A nanobody against a Cro/C1-type helix-turn-helix protein

The starting design is a nanobody of 120 residues, modelled against a mostly helical face of its target, a Cro/C1-type helix-turn-helix DNA-binding domain protein. Every structure and outcome here reflects a computed view of the interface, with nothing measured at the bench.

Target sequence: MKISKQNSNEAIPTFKYLLKTKQEETGISCEQIAKLTGIPYSTVGRIRYNSIKSIKLEHVVKIAKVLDIDLNELKGE

Starting design: QVQLVETGGGLVQAGGSLRLSCAASGNISSIALMGWFRQAPGKQRELVAAITRESNTAYADSVKGRFTISRDNTKGSVYLQMNSLKPEDTAVYYCAALGRDSLGPSTLYWGRGTQVTVSS

This is the structural model for those sequences.
């Protein structure tokens, strides 16, 4: 299952913003996130920096758990 | 209200070992991630090692194979075993925790730091 612009047009931009904010607060790199979550480094980098149309829900949950991101914020702006 | 207390720093010769300990106290309702950061004079703070509640770990490239992070979830403690120390490891080492204080927002909590000095 994925989050995508078809399921929620705000979810991906909101998650990318929350991820960016948490990385700025903690100084934790994309490579370190990959190690902590088990997600491939290239995938974490694409989530962080690239314009993407979907993210696997598994990856969203793993990143949010490690960085303590409140997933209720993905319900909308 | 939330406190992180580091112990175990000091002066050691190159090649030596130190073990840092950190304990969290106060009203932390959850701690998602704990870790160690360091800051040498004139440098930016860098992550040294981090550990999740599930014991997944990440390390800075400069310390891999020499440092080991571990966590005691029942005590809320985190440890950093530092072996084969080099003068380049000289820094103030900070314990950090990412979590919440009761009903407060998620934030990164910092200890006061402990000095590690590695002489050549």
């Amino acid at each position: 299952m994925k989050i995508s612009k078809q399921n929620s047009n705000e979810a991906i931009p909101t998650f990318k913003y929350l991820l960016k904010t948490k990385q700025e607060e903690t100084g934790i790199s994309c490579e370190q996130i990959a190690k902590l979550t088990g997600i491939p480094y290239s995938t974490v980098g694409r989530i962080r920096y690239n314009s993407i149309k979907s993210i696997k829900l598994e990856h969203v949950v793993k990143i949010a758990k490690v960085l303590d991101i409140d997933l209720n914020e993905l319900k909308g702006e | 209200q939330v406190q992180l207390v580091e112990t175990g720093g000091g002066l050691v010769q190159a090649g030596g070992s130190l073990r840092l300990s950190c304990a969290a106290s106060g009203n932390i309702s959850s701690i998602a991630l704990m870790g160690w950061f360091r800051q040498a004079p004139g440098k930016q703070r860098e992550l040294v090692a981090a550990i999740t509640r599930e014991s997944n770990t990440a390390y800075a490239d400069s310390v891999k194979g020499r440092f080991t992070i571990s966590r005691d979830n029942t005590k809320g403690s985190v440890y950093l075993q530092m072996n084969s120390l080099k003068p380049e490891d000289t820094a103030v080492y900070y314990c950090a925790a990412l979590g919440r204080d009761s009903l407060g927002p998620s934030t990164l909590y910092w200890g006061r730091g402990t000095q590690v000095t590695v002489s050549s």

Numbering runs sequentially along each chain, without an antibody numbering scheme. The binder's CDR2 gathers around target L36, which meets binder A50, T52, N56 and A58, along with L33 from CDR1. CDR3 approaches target D68 through binder L98, R100 and S106. Binder F37 and L108 rest against target T26, and binder E54 forms a salt bridge with target K65. Each trial mutates the baseline, meaning the best design so far, and is compared with it.

Trial 1 combines T57G and L108S. Binder T57 grazes target K35 and L36, while L108, in CDR3, lies against target T26. As a variant of the baseline, the double mutant is predicted to be a weaker binder. It has no reliable pose on the target. Serine may give up useful nonpolar contact and glycine may loosen CDR2, but the two effects cannot be separated.

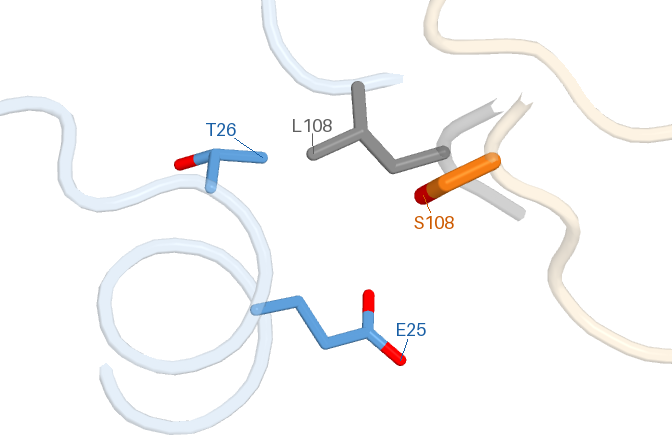
L108S overlaid on the earlier design's pose, with the old side chain in gray, the new one in orange and target E25 and T26 in blue. Dashes in these pictures mark polar contacts in a single prediction; the text follows the consensus of the predictions, so the two can differ.

Trial 2 makes A50T in CDR2, where the alanine's methyl group touches target L36. With A50T, the binder likely ranks below the baseline in predicted binding. No dependable placement emerges. Threonine adds a branch and a hydroxyl, which may fit poorly so close to a leucine.

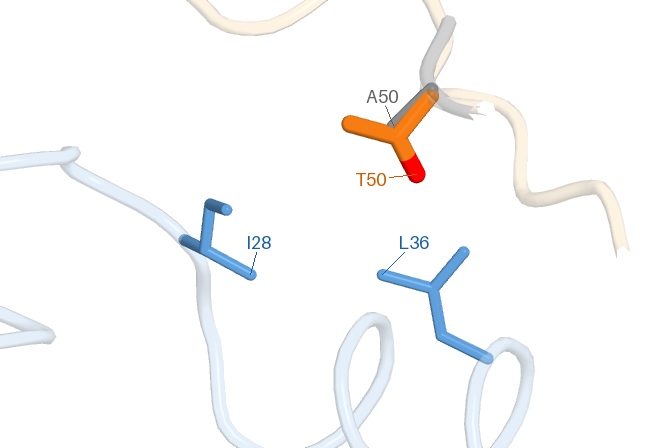
A50T overlaid on the earlier design's pose, with target I28 and L36.

Trial 3 makes A50G, removing that same methyl group from beside target L36. Assessed by prediction, this binder underperforms the baseline. Its position is uncertain too. Since both adding and removing bulk cost something, the methyl probably fills a small space, although glycine's flexibility could also contribute.

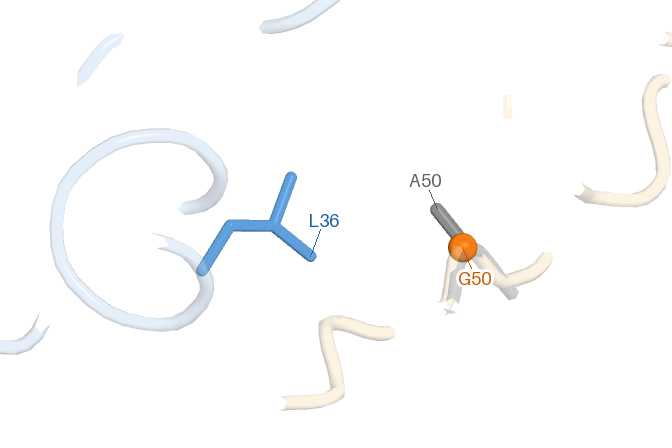
A50G beside target L36.

Trial 4 makes A58N, at a CDR2 alanine that sits against target Q32 and L36. What A58N is expected to produce is weaker binding. The complex is too uncertain for new contacts to be read. A larger, polar amide may be hard to bury there without a hydrogen-bond partner.

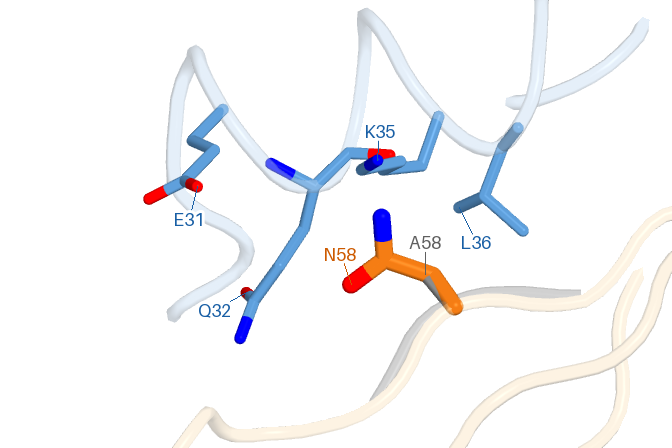
A58N overlaid on the earlier design's pose, with target E31, Q32, K35 and L36.

Trial 5 pairs N56G with A58Y. Binder N56 lies against target L36 and hydrogen-bonds to its backbone, and A58 meets target Q32 and L36. For computed binding, the result is a loss relative to the baseline. No clear binding arrangement is found. Glycine cannot make asparagine's side-chain hydrogen bond, and tyrosine may crowd the target helix, so either mutation could be responsible.

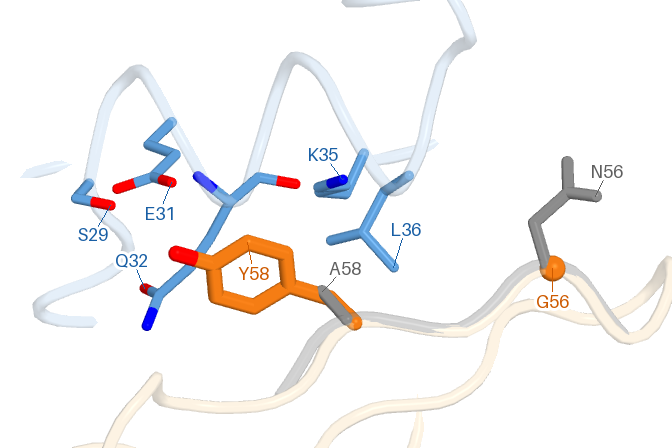
A58Y and N56G overlaid on the earlier design's pose, with target S29, E31, Q32, K35 and L36.

Trial 6 makes R100Y in CDR3, replacing an arginine that forms a salt bridge with target D68. This variant is a weaker predicted binder than the baseline. It cannot be placed with confidence. Tyrosine is large but has no positive charge to offer the aspartate, which suggests that the charge pair helps hold this loop on the target.

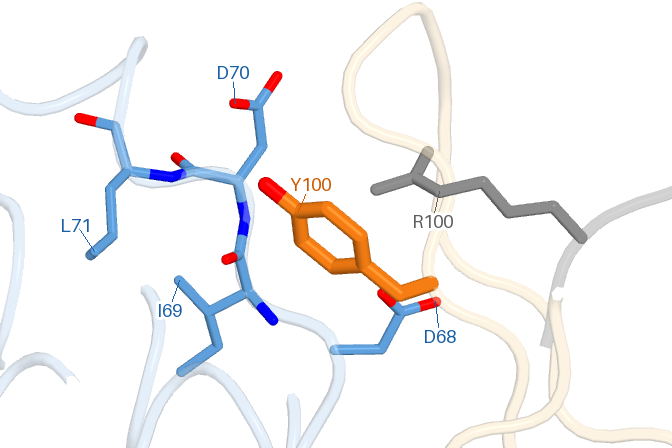
R100Y overlaid on the earlier design's pose, with target D68, I69, D70 and L71.

Trial 7 makes A50F, exchanging the methyl next to target L36 for an aromatic ring. With A50F, the binder is expected to rank below the baseline. Again the pose is unresolved. Phenylalanine suits leucine chemically, so size is the likelier problem. Taken together, threonine, glycine and phenylalanine point to a space about as big as alanine.

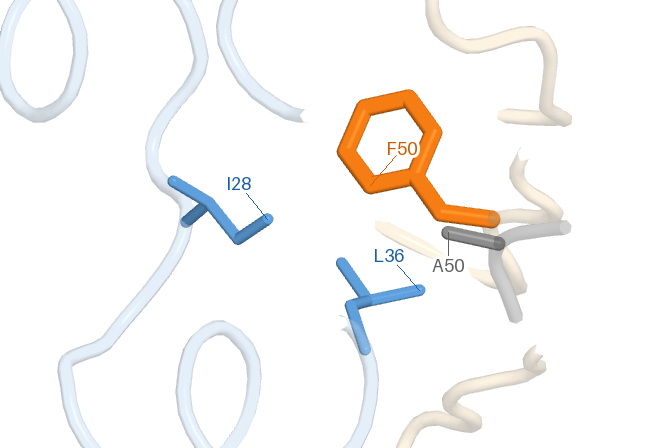
A50F with target I28 and L36.

Trial 8 makes T57S, at the CDR2 threonine that only brushes target K35 and L36. In the modelled comparison, the binder outperforms the baseline. Serine brushes the same residues, so the contacts do not explain the gain. Keeping the hydroxyl while dropping the branch may let CDR2 settle more comfortably. T57S is carried forward.

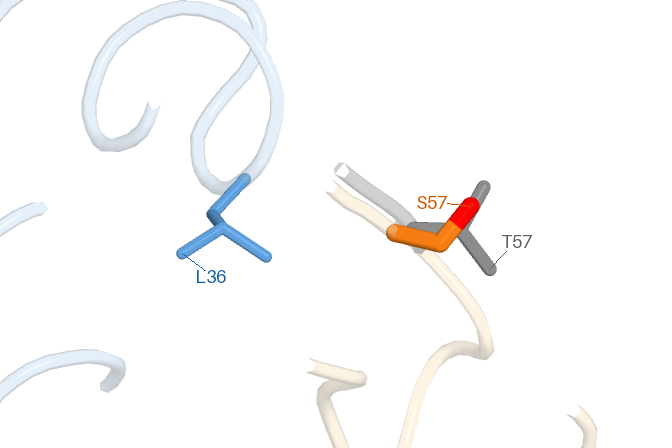
T57S near target L36.

Trial 9 makes T52S, at a CDR2 threonine resting on target L36. What T52S produces in the prediction is tighter binding. The serine only skims target L36 and V66. Elsewhere, binder L108 gains contact with target E25, including a backbone hydrogen bond, and binder A32 lies against target D68 as it does in the starting design, while the salt bridge from binder E54 to target K65 drops out. A smaller side chain may allow the whole binder to seat a little differently. T52S joins the baseline.

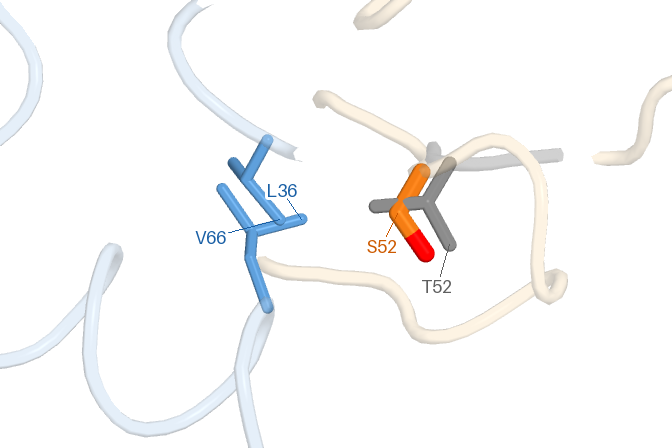
T52S with target L36 and V66.

Trial 10 combines S55G in CDR2 with P105R in CDR3. Neither original residue keeps a consistent contact with the target. When binding is computed, the result is a gain over the baseline. The new residues make no lasting contact either, but binder R100 now lies against target D68 as well as pairing with its charge. Altered loop flexibility might help, as might extra positive charge in a loop facing an acidic patch, but neither mutation can be credited alone. Both are kept.

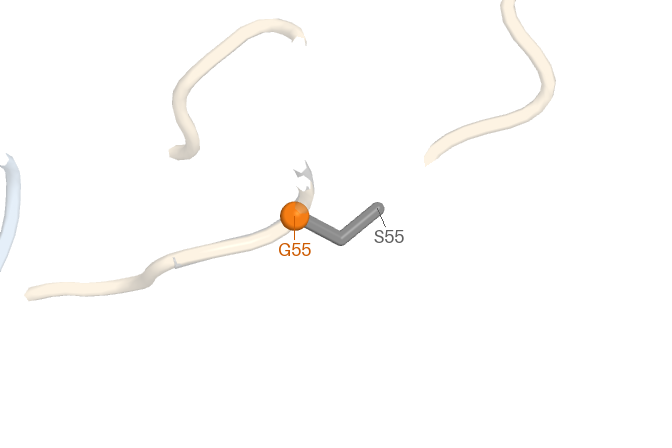
S55G, with no target residue near enough to be drawn.

Trial 11 makes E54D. In the current baseline, binder E54 once more forms its salt bridge with target K65. The variant is predicted to be about as effective a binder as the baseline. Aspartate keeps the bridge, so the long, flexible lysine can probably reach either acid. The baseline retains E54.

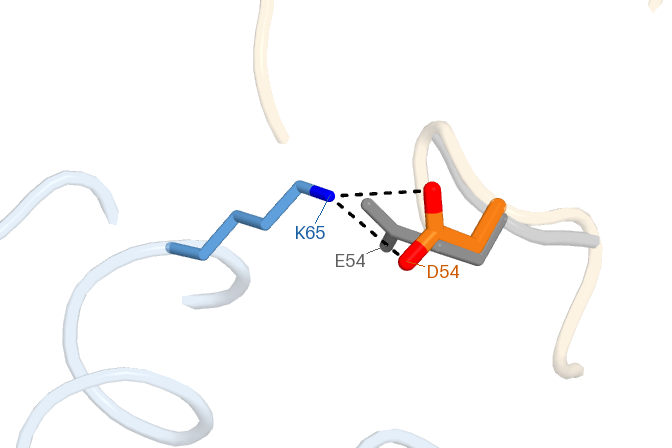
E54D with target K65.

Trial 12 makes G99S, at a CDR3 glycine in marginal contact with target D68. With G99S, the binder likely ranks alongside the baseline in predicted binding. Serine's contact is just as marginal, suggesting that a small side chain has room here but little to do. G99 stays.

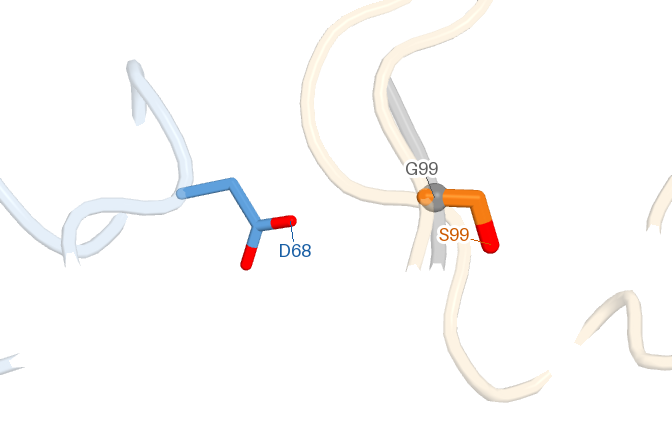
G99S near target D68.

Trial 13 combines Y59L and R100Y. Binder Y59, in CDR2, has a backbone hydrogen bond with target Q32, and R100 both lies against target D68 and forms a salt bridge with it. Assessed by prediction, the binder underperforms the baseline by a wide margin. L59 has no persistent target contact, and Y100 touches D68 without the charge pairing. Binder A32 loses its contact with D68, binder S106 loses its hydrogen bond to the D68 backbone, and binder K64 comes near the like charge of target K35. The missing salt bridge probably matters, as in trial 6, though Y59L may add to the damage.

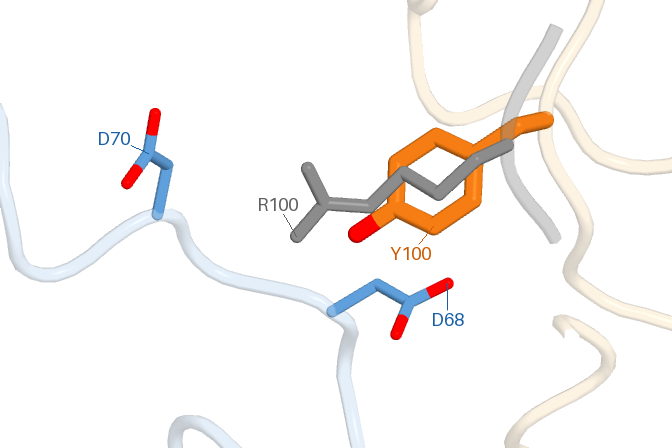
R100Y with target D68 and D70.

Trial 14 makes G99E and S106H in CDR3. Binder G99 grazes target D68, whereas S106 nestles against it and hydrogen-bonds to its side chain, its backbone and target K22. What this pair is expected to produce is much weaker binding. No trustworthy pose remains. Glutamate could be repelled by D68, and histidine is unlikely to reproduce the close bonds of a small hydroxyl. The share of each is unknown.

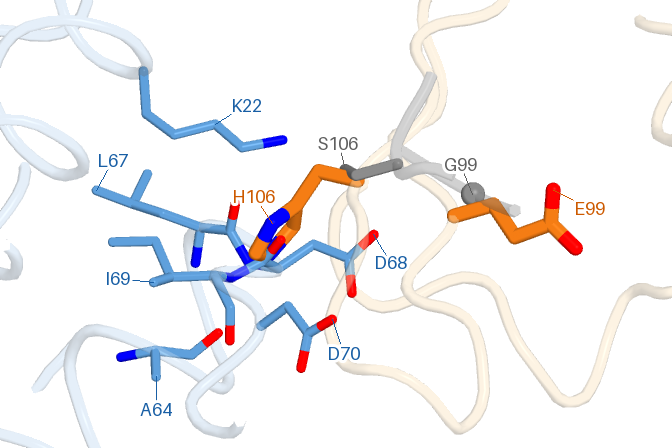
S106H and G99E overlaid on the earlier design's pose, with target K22, A64, L67, D68, I69 and D70.

Trial 15 combines S52T and E54D. Binder S52 lightly touches target L36 and V66, and E54 pairs with target K65. For modelled binding, the result is a large loss relative to the baseline. T52 presses against L36 and V66 and D54 keeps the salt bridge, but binder R100 no longer lies closely against target D68. Because E54D alone makes little difference, the restored threonine is the likelier cause, in agreement with trial 9, although the mutations may interact. Closer contact at one position can apparently spoil the fit at another.

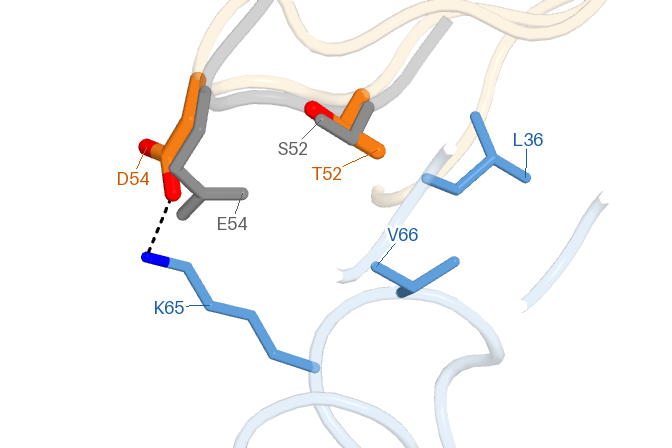
S52T and E54D with target L36, K65 and V66.

Trial 16 makes A58W and S106Y. Binder A58 sits against target Q32 and L36, and S106 hydrogen-bonds to target K22 and D68. This variant is predicted to be a far weaker binder than the baseline. It has no well-defined position on the target. Both mutations put large rings where small residues approach the target closely, so crowding is plausible at either site.

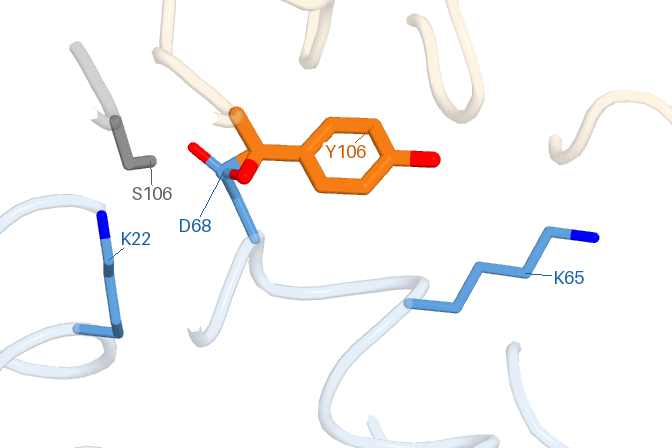
S106Y with target K22, K65 and D68.

The best design overall is the one from trial 10, carrying T52S, S55G, T57S and P105R. Its predicted binding is far better than that of the starting design, and its interface is modelled with moderate confidence.

Final design: QVQLVETGGGLVQAGGSLRLSCAASGNISSIALMGWFRQAPGKQRELVAAISREGNSAYADSVKGRFTISRDNTKGSVYLQMNSLKPEDTAVYYCAALGRDSLGRSTLYWGRGTQVTVSS

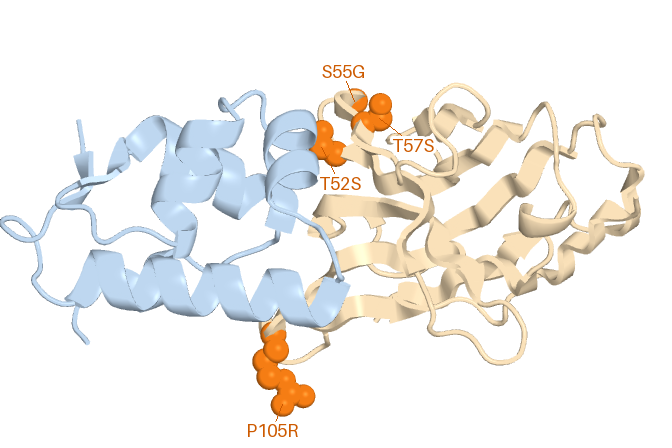
The whole final complex, with the target in pale blue, the binder in pale orange and the side chains that differ from the start as orange spheres.

Against this target, the predictions favor a binder that fits closely around L36 and D68. Around target L36 they favor small side chains, with alanine at binder positions 50 and 58 and serine over threonine at 52 and 57. Binder L33 adds nonpolar contact there, and N56 and Y59 add hydrogen bonds along the same helix, though none of these is tested alone. At target D68 they favor the positive charge of binder R100 and, judging from paired mutations, a small hydrogen-bonding serine at 106. The best design also keeps nonpolar F37, L98 and L108 against target T26, while either acid at binder position 54 can pair with target K65. Glycine at 55 and arginine at 105 are favored as a pair.

The predictions argue against adding bulk at binder positions 50, 58 and probably 106, stripping position 50 to glycine, removing the charge at 100, and perhaps placing an acid at 99 beside target D68. They favor keeping the central contacts and making modest changes around them.